A minibinder against an archaeal alkyl sulfatase C-terminal domain protein

The target is an alkyl sulfatase C-terminal domain-containing protein from a Euryarchaeota archaeon, and the sequence used may be just one domain of it. Its binding site is mostly helical, with nonpolar side chains set among many charged ones.

Target sequence: MEIGEELRRTIEKFVGEVNNNERVQKLIRKWSSVVNIWGRDIDEGYILEVQNGKVISVRKAASKDDATVKVIGDTATLIRMFNGKEKIAHLYLDGVIETYGSERDQIVLDAIARLLWS

Starting binder, 91 residues: QERLRLFSELGRRFGDREKRFFKFMGQRMEVFEDLTSDIIEELKNNDDDKNNPDDPTDDEEDIIDALELLIIILSQAIEFLEEYYSYYRRQ

The two are predicted to dock like this:
Amino acid sequence: MEIGEELRRTIEKFVGEVNNNERVQKLIRKWSSVVNIWGRDIDEGYILEVQNGKVISVRKAASKDDATVKVIGDTATLIRMFNGKEKIAHLYLDGVIETYGSERDQIVLDAIARLLWS
Amino acid sequence: QERLRLFSELGRRFGDREKRFFKFMGQRMEVFEDLTSDIIEELKNNDDDKNNPDDPTDDEEDIIDALELLIIILSQAIEFLEEYYSYYRRQ
């Protein structure tokens, strides 16, 4: 399987978890955002469109800058992270991933991961 | 001098992680301040209402939501502090 396709499938699985987890849904029920998850090693990424707590669309990103809220890293790292196999604090502090966008959106993304995998 | 080289290397390592740590914490502190200000403003505007605690109004739900997010922000900060110390102790 090509790694870009593995990233897409990982993201689709993550989206299903977000949309069906009651604790996550309670937390983000009023949150709307557009998030680019970008694999910098392959110049490919996927846009998550969130409306009122539901991820309503996953589409291929046109570029790294297709959304102002971004999670950027090597694709293999992103696959492990979005499968809940990495500590996000560790990745961020070591500079393995980069996050951009409004502070509130970044906090909510981190909170989602915390509720799903801890 | 060899000690100068060692100090330069240590400074570079702590500088990068410290910058990322302070950026993360600064973002949380800024949102914490904004949320706290929003809660105070909501409380000033809602003092005239006598509310059923089992059926909160939209304004009360907003305050509860903000408080829940504040707790999450504190949890994130504690986790980041623990991760920061974990790296530092292994050096």

The starting binder meets the site with its second and third helices. Helix 2 lies along target Y92, L93, E103 and I107. Helix 3 runs from basic target residues K26, R29 and K30, past I107 and R114, to H90 and L93.

All structures and binding outcomes here are computed, and none has been tested by experiment. Mutations are always in the binder, and each mutant is compared with the reference, the best design up to that point.

1. R20L+E30L changes helix 2. Binder R20 packs against target Y92, L93 and G95 and hydrogen bonds to the backbone of Y92 and L93, while binder E30 sits near the like charge of target E103. Predicted affinity falls sharply, and the mutant has no reliable docked position. Leucine cannot make the arginine's hydrogen bonds, a plausible cause, though the pair does not separate the two mutations.

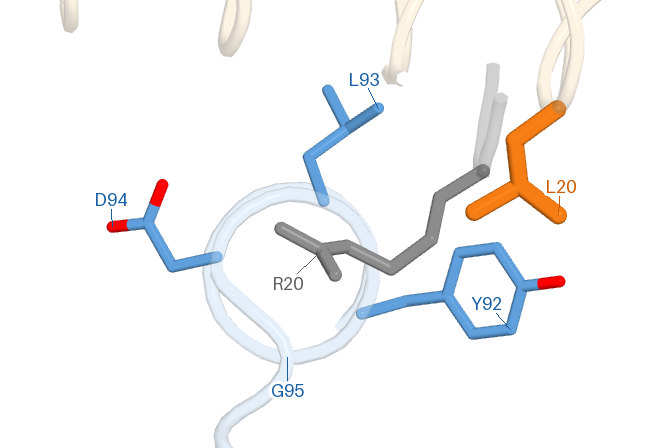
R20L, overlaid on the reference pose near target Y92, L93, D94 and G95, with the old side chain in gray, the new one in orange and target residues in blue. Each close-up shows one of several predicted models, with close polar atoms joined by dashes; the text counts only contacts that most of the models share.

2. F24M+I73D alters a helix 2 phenylalanine resting on target Y92 and a helix 3 isoleucine resting on target I107. The mutant is expected to be a much weaker binder, and its placement becomes uncertain. Trading an aromatic ring for a flexible chain may loosen the packing, and a carboxylate is a poor partner for isoleucine. Either could be responsible.

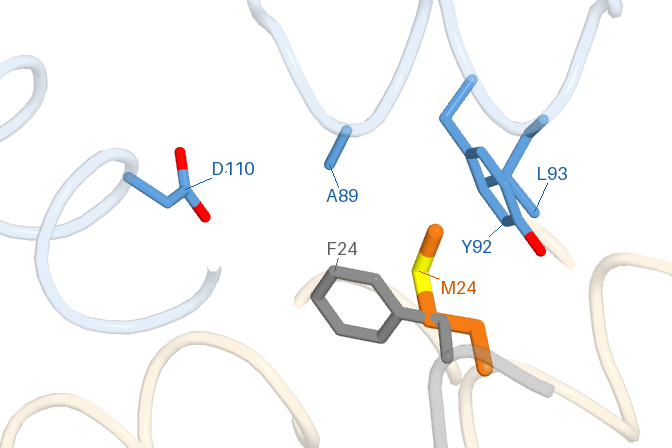
F24M beside target A89, Y92, L93 and D110.

3. R28V replaces a helix 2 arginine that lies against target I107 and forms a salt bridge with target D110. This is predicted to weaken binding greatly, leaving no convincing complex. Valine is short, uncharged and less comfortable in a helix, so it probably supplies too little of the arginine's reach and polarity in this setting.

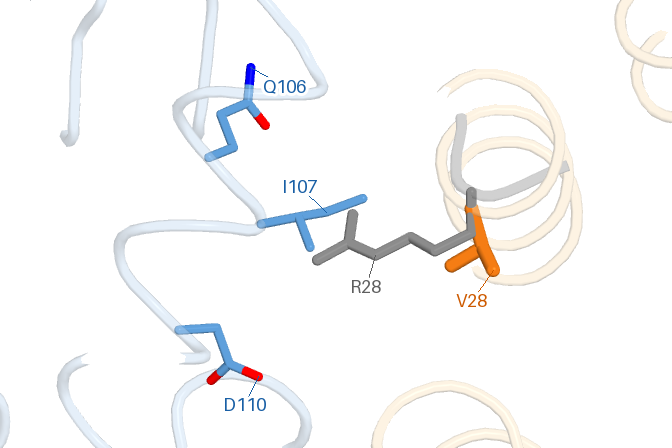
R28V with target Q106, I107 and D110.

4. R20L, now alone, changes the arginine that holds the backbone of target Y92 and L93. It is expected to hurt badly, and again the binder finds no settled position. R20L is therefore enough to account for mutant 1. Backbone carbonyls near a helix end need hydrogen bond donors, which likely explains why a purely nonpolar side chain cannot substitute.

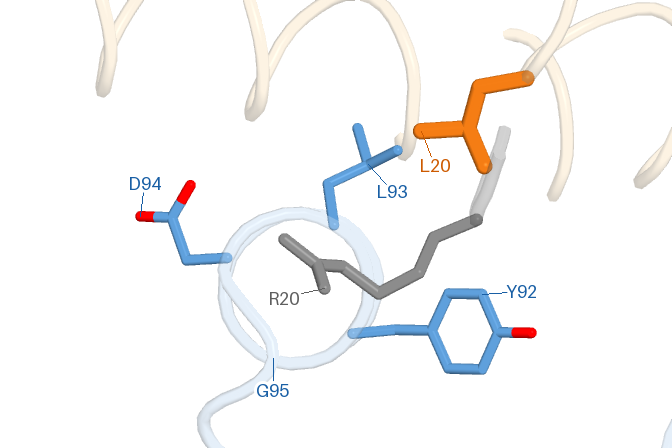
R20L, laid onto the reference pose, with target Y92, L93, D94 and G95.

5. R28E+I72L reverses the charge facing target D110 and I107, and reshapes a helix 3 residue that packs on target L27 and A111. The mutant underperforms by a wide margin in silico, with no dependable binding mode. Repulsion between the new glutamate and target D110 is a reasonable suspect, but the effect of I72L is unknown.

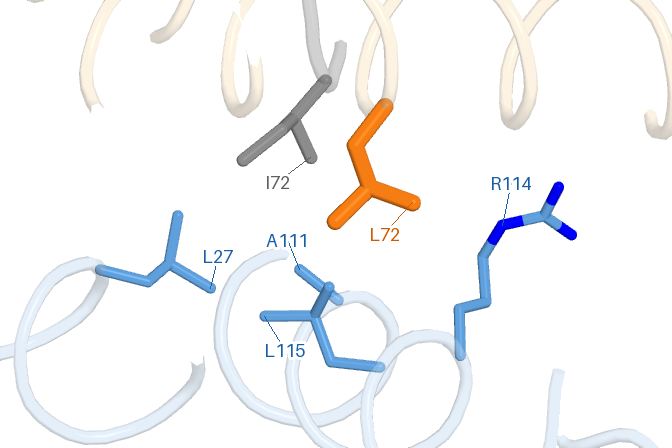
I72L among target L27, A111, R114 and L115.

6. Q76L+E79F makes two polar helix 3 positions hydrophobic. Binder Q76 hydrogen bonds to the backbone of target I107 and packs on target D110, and binder E79 pairs with target R114. Predicted affinity drops steeply, and the docking cannot be trusted. Neither new side chain can keep those polar bonds, so this charged stretch of the target may be left without partners.

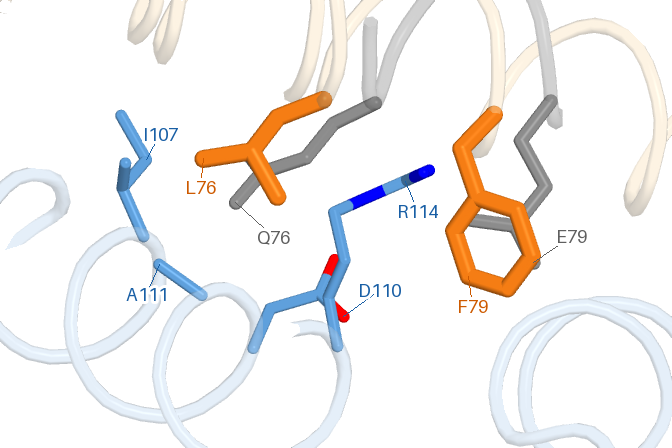
Q76L+E79F, overlaid on the reference pose, with target I107, D110, A111 and R114.

7. E30Y+L35D, in helix 2, replaces the glutamate near target E103 and a leucine that just grazes target R104. Predicted affinity is essentially unchanged, and the reference stays. Binder D35 forms a salt bridge with target R104, while binder Y30 makes no lasting contact. Such charge changes may be worth little at an exposed edge, or the two mutations may offset each other.

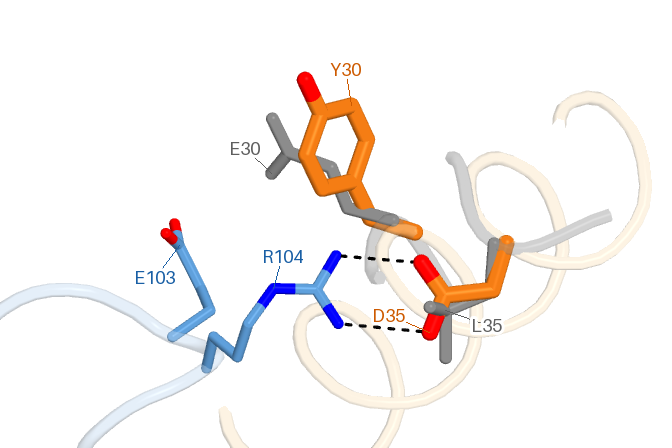
E30Y+L35D near target E103 and R104.

8. R17F swaps a helix 2 arginine that packs on target L93 and forms a salt bridge with target D94. The result is expected to be a far weaker binder, with no well-defined position on the target. A phenyl ring could in principle cover the leucine, but it offers the aspartate no charge, which suggests that the salt bridge matters.

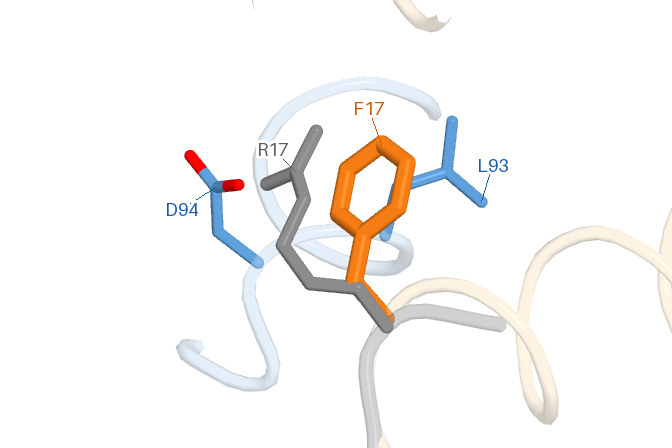
R17F next to target L93 and D94.

9. E83H changes a helix 3 glutamate that packs on target A89, H90 and L93 and hydrogen bonds to H90. It is predicted to strengthen binding, and the mutant becomes the reference. Histidine still packs on target H90 and L93 but now hydrogen bonds to target D94. Binder F24 gains contact with target A89, while binder R20 and F21 ease away from target L93. A hydrogen bond donor probably suits the neighborhood of D94 better than another negative charge.

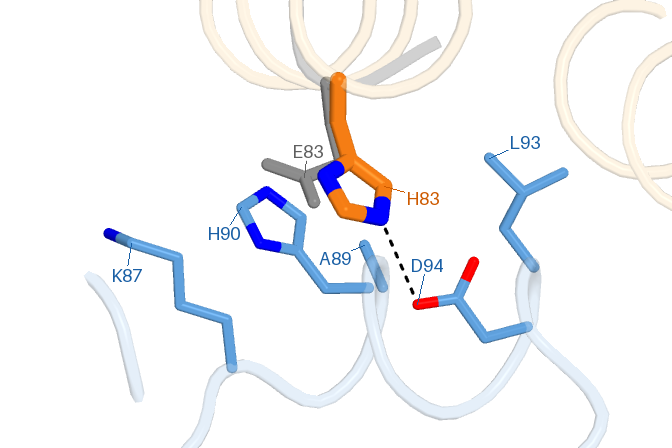
E83H with target K87, A89, H90, L93 and D94.

10. R28H+E61Q changes the arginine on target I107 and D110, along with a helix 3 glutamate that only brushes target R29. The pair is expected to hurt severely, and no credible complex forms. Losing the salt bridge to target D110 and removing negative charge near a basic patch could each contribute.

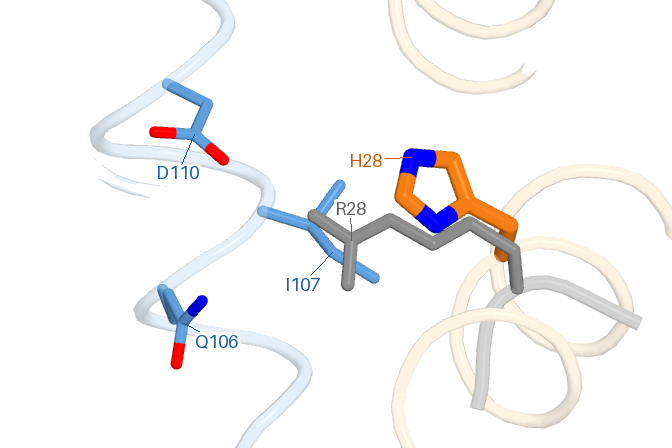
R28H near target Q106, I107 and D110.

11. F21V+V31E alters two helix 2 residues, the first now in light contact with target L93 and the second packed on target I107. In silico the mutant falls far short of the reference and lacks a reliable placement. Glutamate would bring charge next to target I107 and the acidic E103, and valine removes aromatic bulk that may support the binder's own fold. The pair cannot tell these explanations apart.

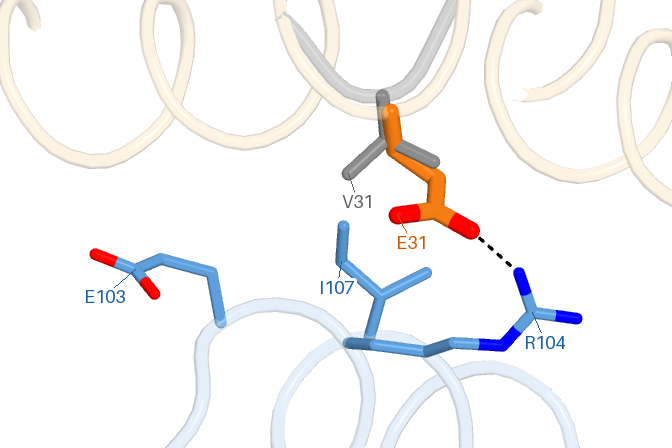
V31E with target E103, R104 and I107.

12. R28H+F80A changes the arginine on target I107 and D110 and trims a helix 3 phenylalanine that packs on target A89, Y92 and L93. The mutant outperforms the reference in silico and takes its place. Binder H28 keeps the I107 contact without the salt bridge, and binder A80 only skims target L93. Binder R20 and F24 now pack on L93 as binder R17 and Y84 leave it, and binder D62 pairs with target R29. Removing the ring may let the helices settle differently, making the D110 salt bridge dispensable, but neither mutation is tested alone.

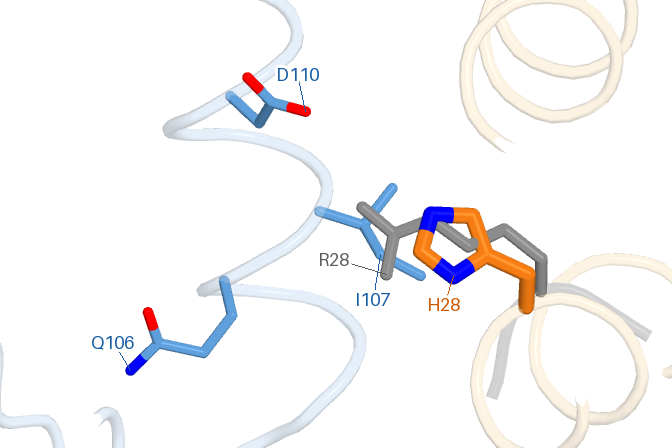
R28H facing target Q106, I107 and D110.

13. E61Q alone neutralizes the glutamate at the fringe of target R29. Predicted affinity falls. The glutamine lightly touches target K26 and R29, and binder D65 loses its salt bridge to target K26. Negative charge likely helps near this basic patch even without close contact. This mutant differs from mutant 10 only by F80A and keeps a defined position, hinting that the alanine makes the interface more tolerant.

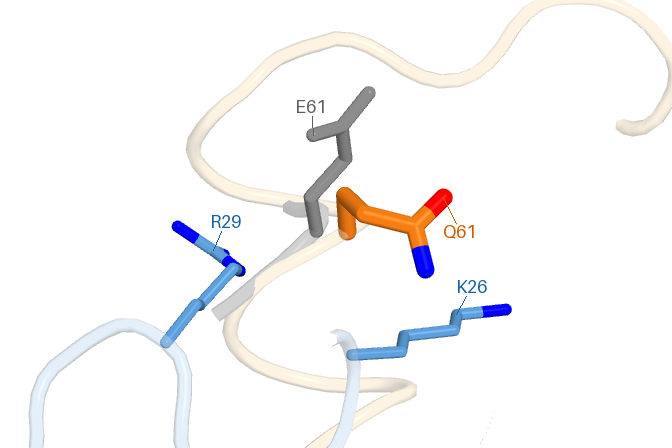
E61Q beside target K26 and R29.

14. H28F+D65A replaces the histidine on target I107 and a helix 3 aspartate that forms salt bridges with target K26 and R29. The mutant is expected to be a weaker binder. Binder F28 makes only slight contact with target I107, and binder A65 with target K26 and L27. Binder F24 and Q27 reach target I107 and binder D34 pairs with target R104, but binder D62 and I72 lose target K30 and L27, respectively. Lost charge pairing is a likely cost, though H28F may share the blame.

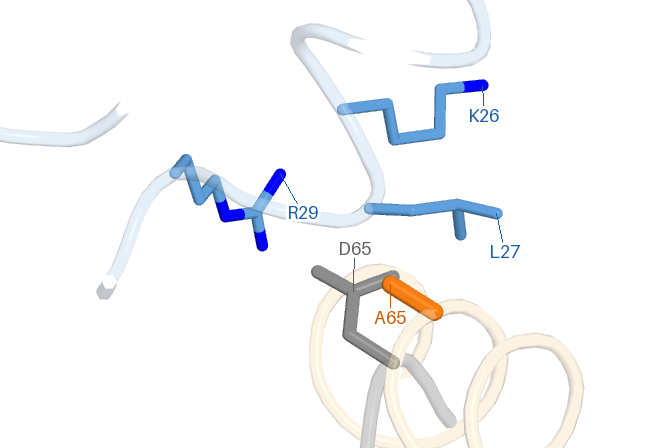
D65A with target K26, L27 and R29.

15. E79N exchanges the glutamate paired with target R114 for a shorter, neutral side chain. This is predicted to weaken binding substantially. The asparagine scarcely reaches target H90 and R114, and the salt bridge is gone. Together with mutant 6, this suggests that the position needs negative charge and reach, and that polarity alone is not enough.

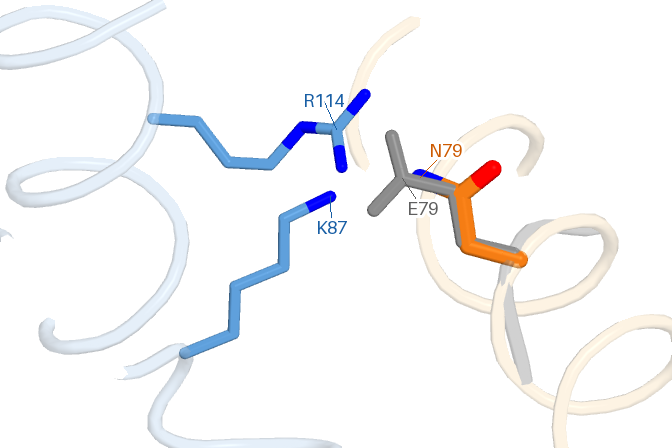
E79N near target K87 and R114.

16. L69V shortens a helix 3 leucine that packs on target L27. It is expected to hurt. Valine keeps only marginal contact with L27, binder I73 comes off target I107, and binder D62 loses target K30, although binder D34 gains target R104. The leucine's length probably helps seat helix 3 on the nonpolar surface.

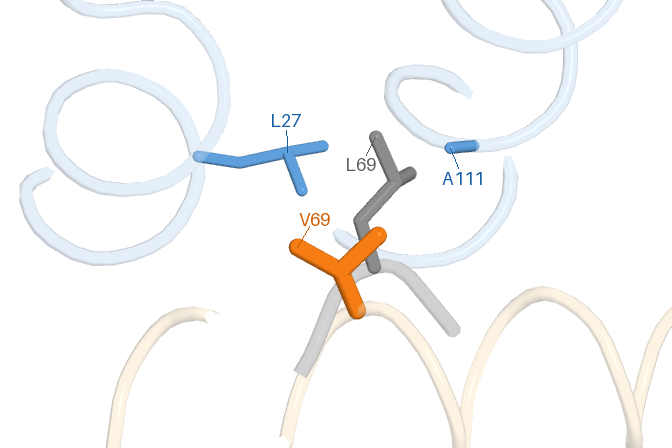
L69V with target L27 and A111.

17. L69W+H83T enlarges that leucine on target L27 and replaces the histidine that packs on target H90 and L93 and bonds to target D94. The mutant underperforms in silico. Tryptophan packs on target L27, V108 and A111 and hydrogen bonds to the L27 backbone, while threonine keeps just a hydrogen bond to target H90. Binder D34 pairs with target R104, but binder D62 and D65 lose target R29 and K26, respectively. The larger ring may displace the acidic stretch, or losing the histidine may outweigh the extra packing.

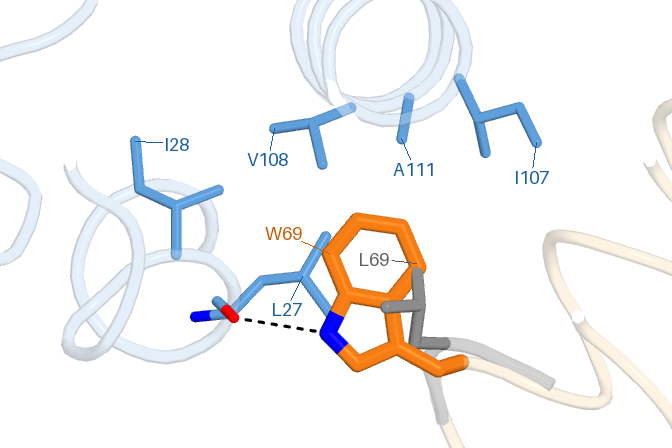
L69W among target L27, I28, I107, V108 and A111.

18. Q76N+L81T changes two helix 3 residues. Binder Q76 hydrogen bonds to target D110 and the backbone of target I107, and binder L81 has no steady target contact. Predicted affinity rises, and this mutant becomes the reference. Asparagine bonds to the backbone of target D110 and both packs on and bonds to target R114, while threonine stays off the target. Binder K23 gains a salt bridge with target E103 and binder D65 packs on target K26. Binder R20 loses its packing on target L93, binder F24 leaves target Y92, and binder D62 leaves target K30. The shorter amide may fit better beside R114, but an indirect effect of L81T cannot be excluded.

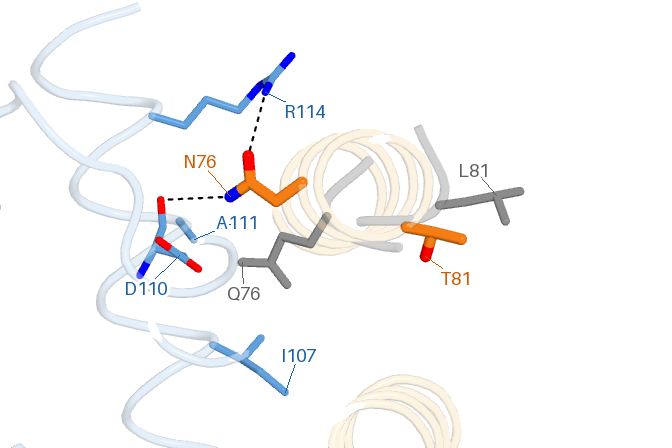
Q76N+L81T with target I107, D110, A111 and R114.

19. I73D, this time alone, replaces the isoleucine packed on target I107. The mutant is expected to be a much weaker binder. Aspartate still lies against I107, but binder K23 loses target E103 and binder D65 no longer packs on target K26. Binder F24 returns to target Y92, and binder E30 and V31 approach target E103, the glutamate meeting a like charge. Holding a carboxylate against a nonpolar surface probably costs it its water with nothing in return, which may also bear on mutant 2.

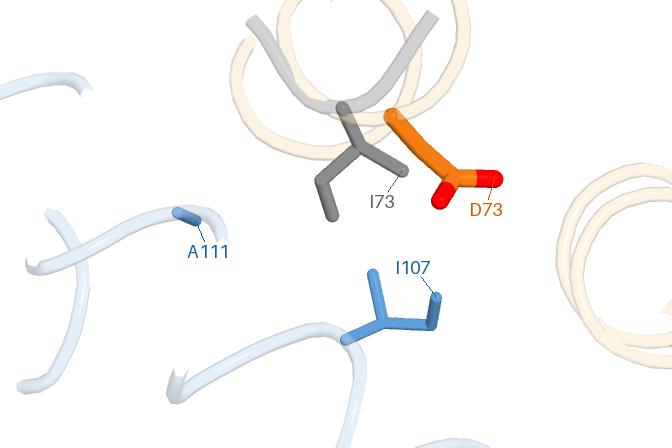
I73D next to target I107 and A111.

The best design overall is mutant 18, which carries R28H+Q76N+F80A+L81T+E83H. It is predicted to bind much more strongly than the starting design, and its interface is modelled with confidence.

Final binder: QERLRLFSELGRRFGDREKRFFKFMGQHMEVFEDLTSDIIEELKNNDDDKNNPDDPTDDEEDIIDALELLIIILSNAIEATEHYYSYYRRQ

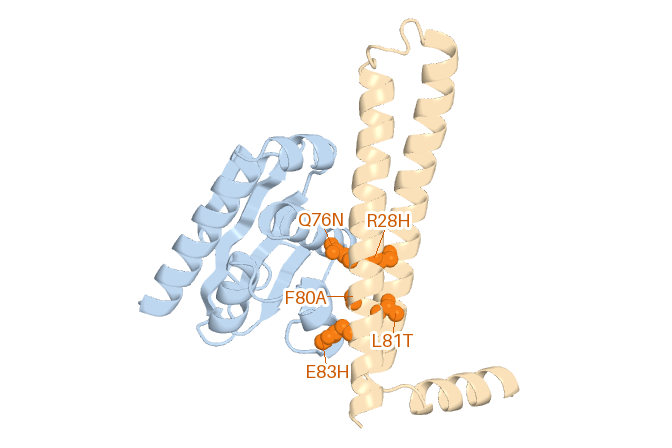
The final complex, with the target in pale blue, the binder in pale orange and side chains that differ from the start as orange spheres.

The predictions favor a binder that matches this target's charges closely around a modest nonpolar center. On helix 2, they favor arginine at binder position 17 for target D94 and at position 20 for the backbone of target Y92 and L93. On helix 3, they favor glutamate at 79 for target R114 and K87, histidine at 83 for target H90 and D94, and acidic residues at 61 and probably 65 facing target K26 and R29. The center is best served by leucine at binder position 69, near target L27, and isoleucine at 73, on target I107. Binder F21, F24, V31 and I72 also pack on the target, though none is tested separately.

Two further changes are favored as pairs: histidine at 28 with alanine at 80, and asparagine at 76 with threonine at 81. The predictions argue against hydrophobic replacements for binder R17 and R20, neutralizing the acids that face the target's basic residues, shortening binder L69, and placing a carboxylate against target I107. Extra contact is no guarantee, since the mutants with a new salt bridge at 35 or a larger ring at 69 bring no predicted gain.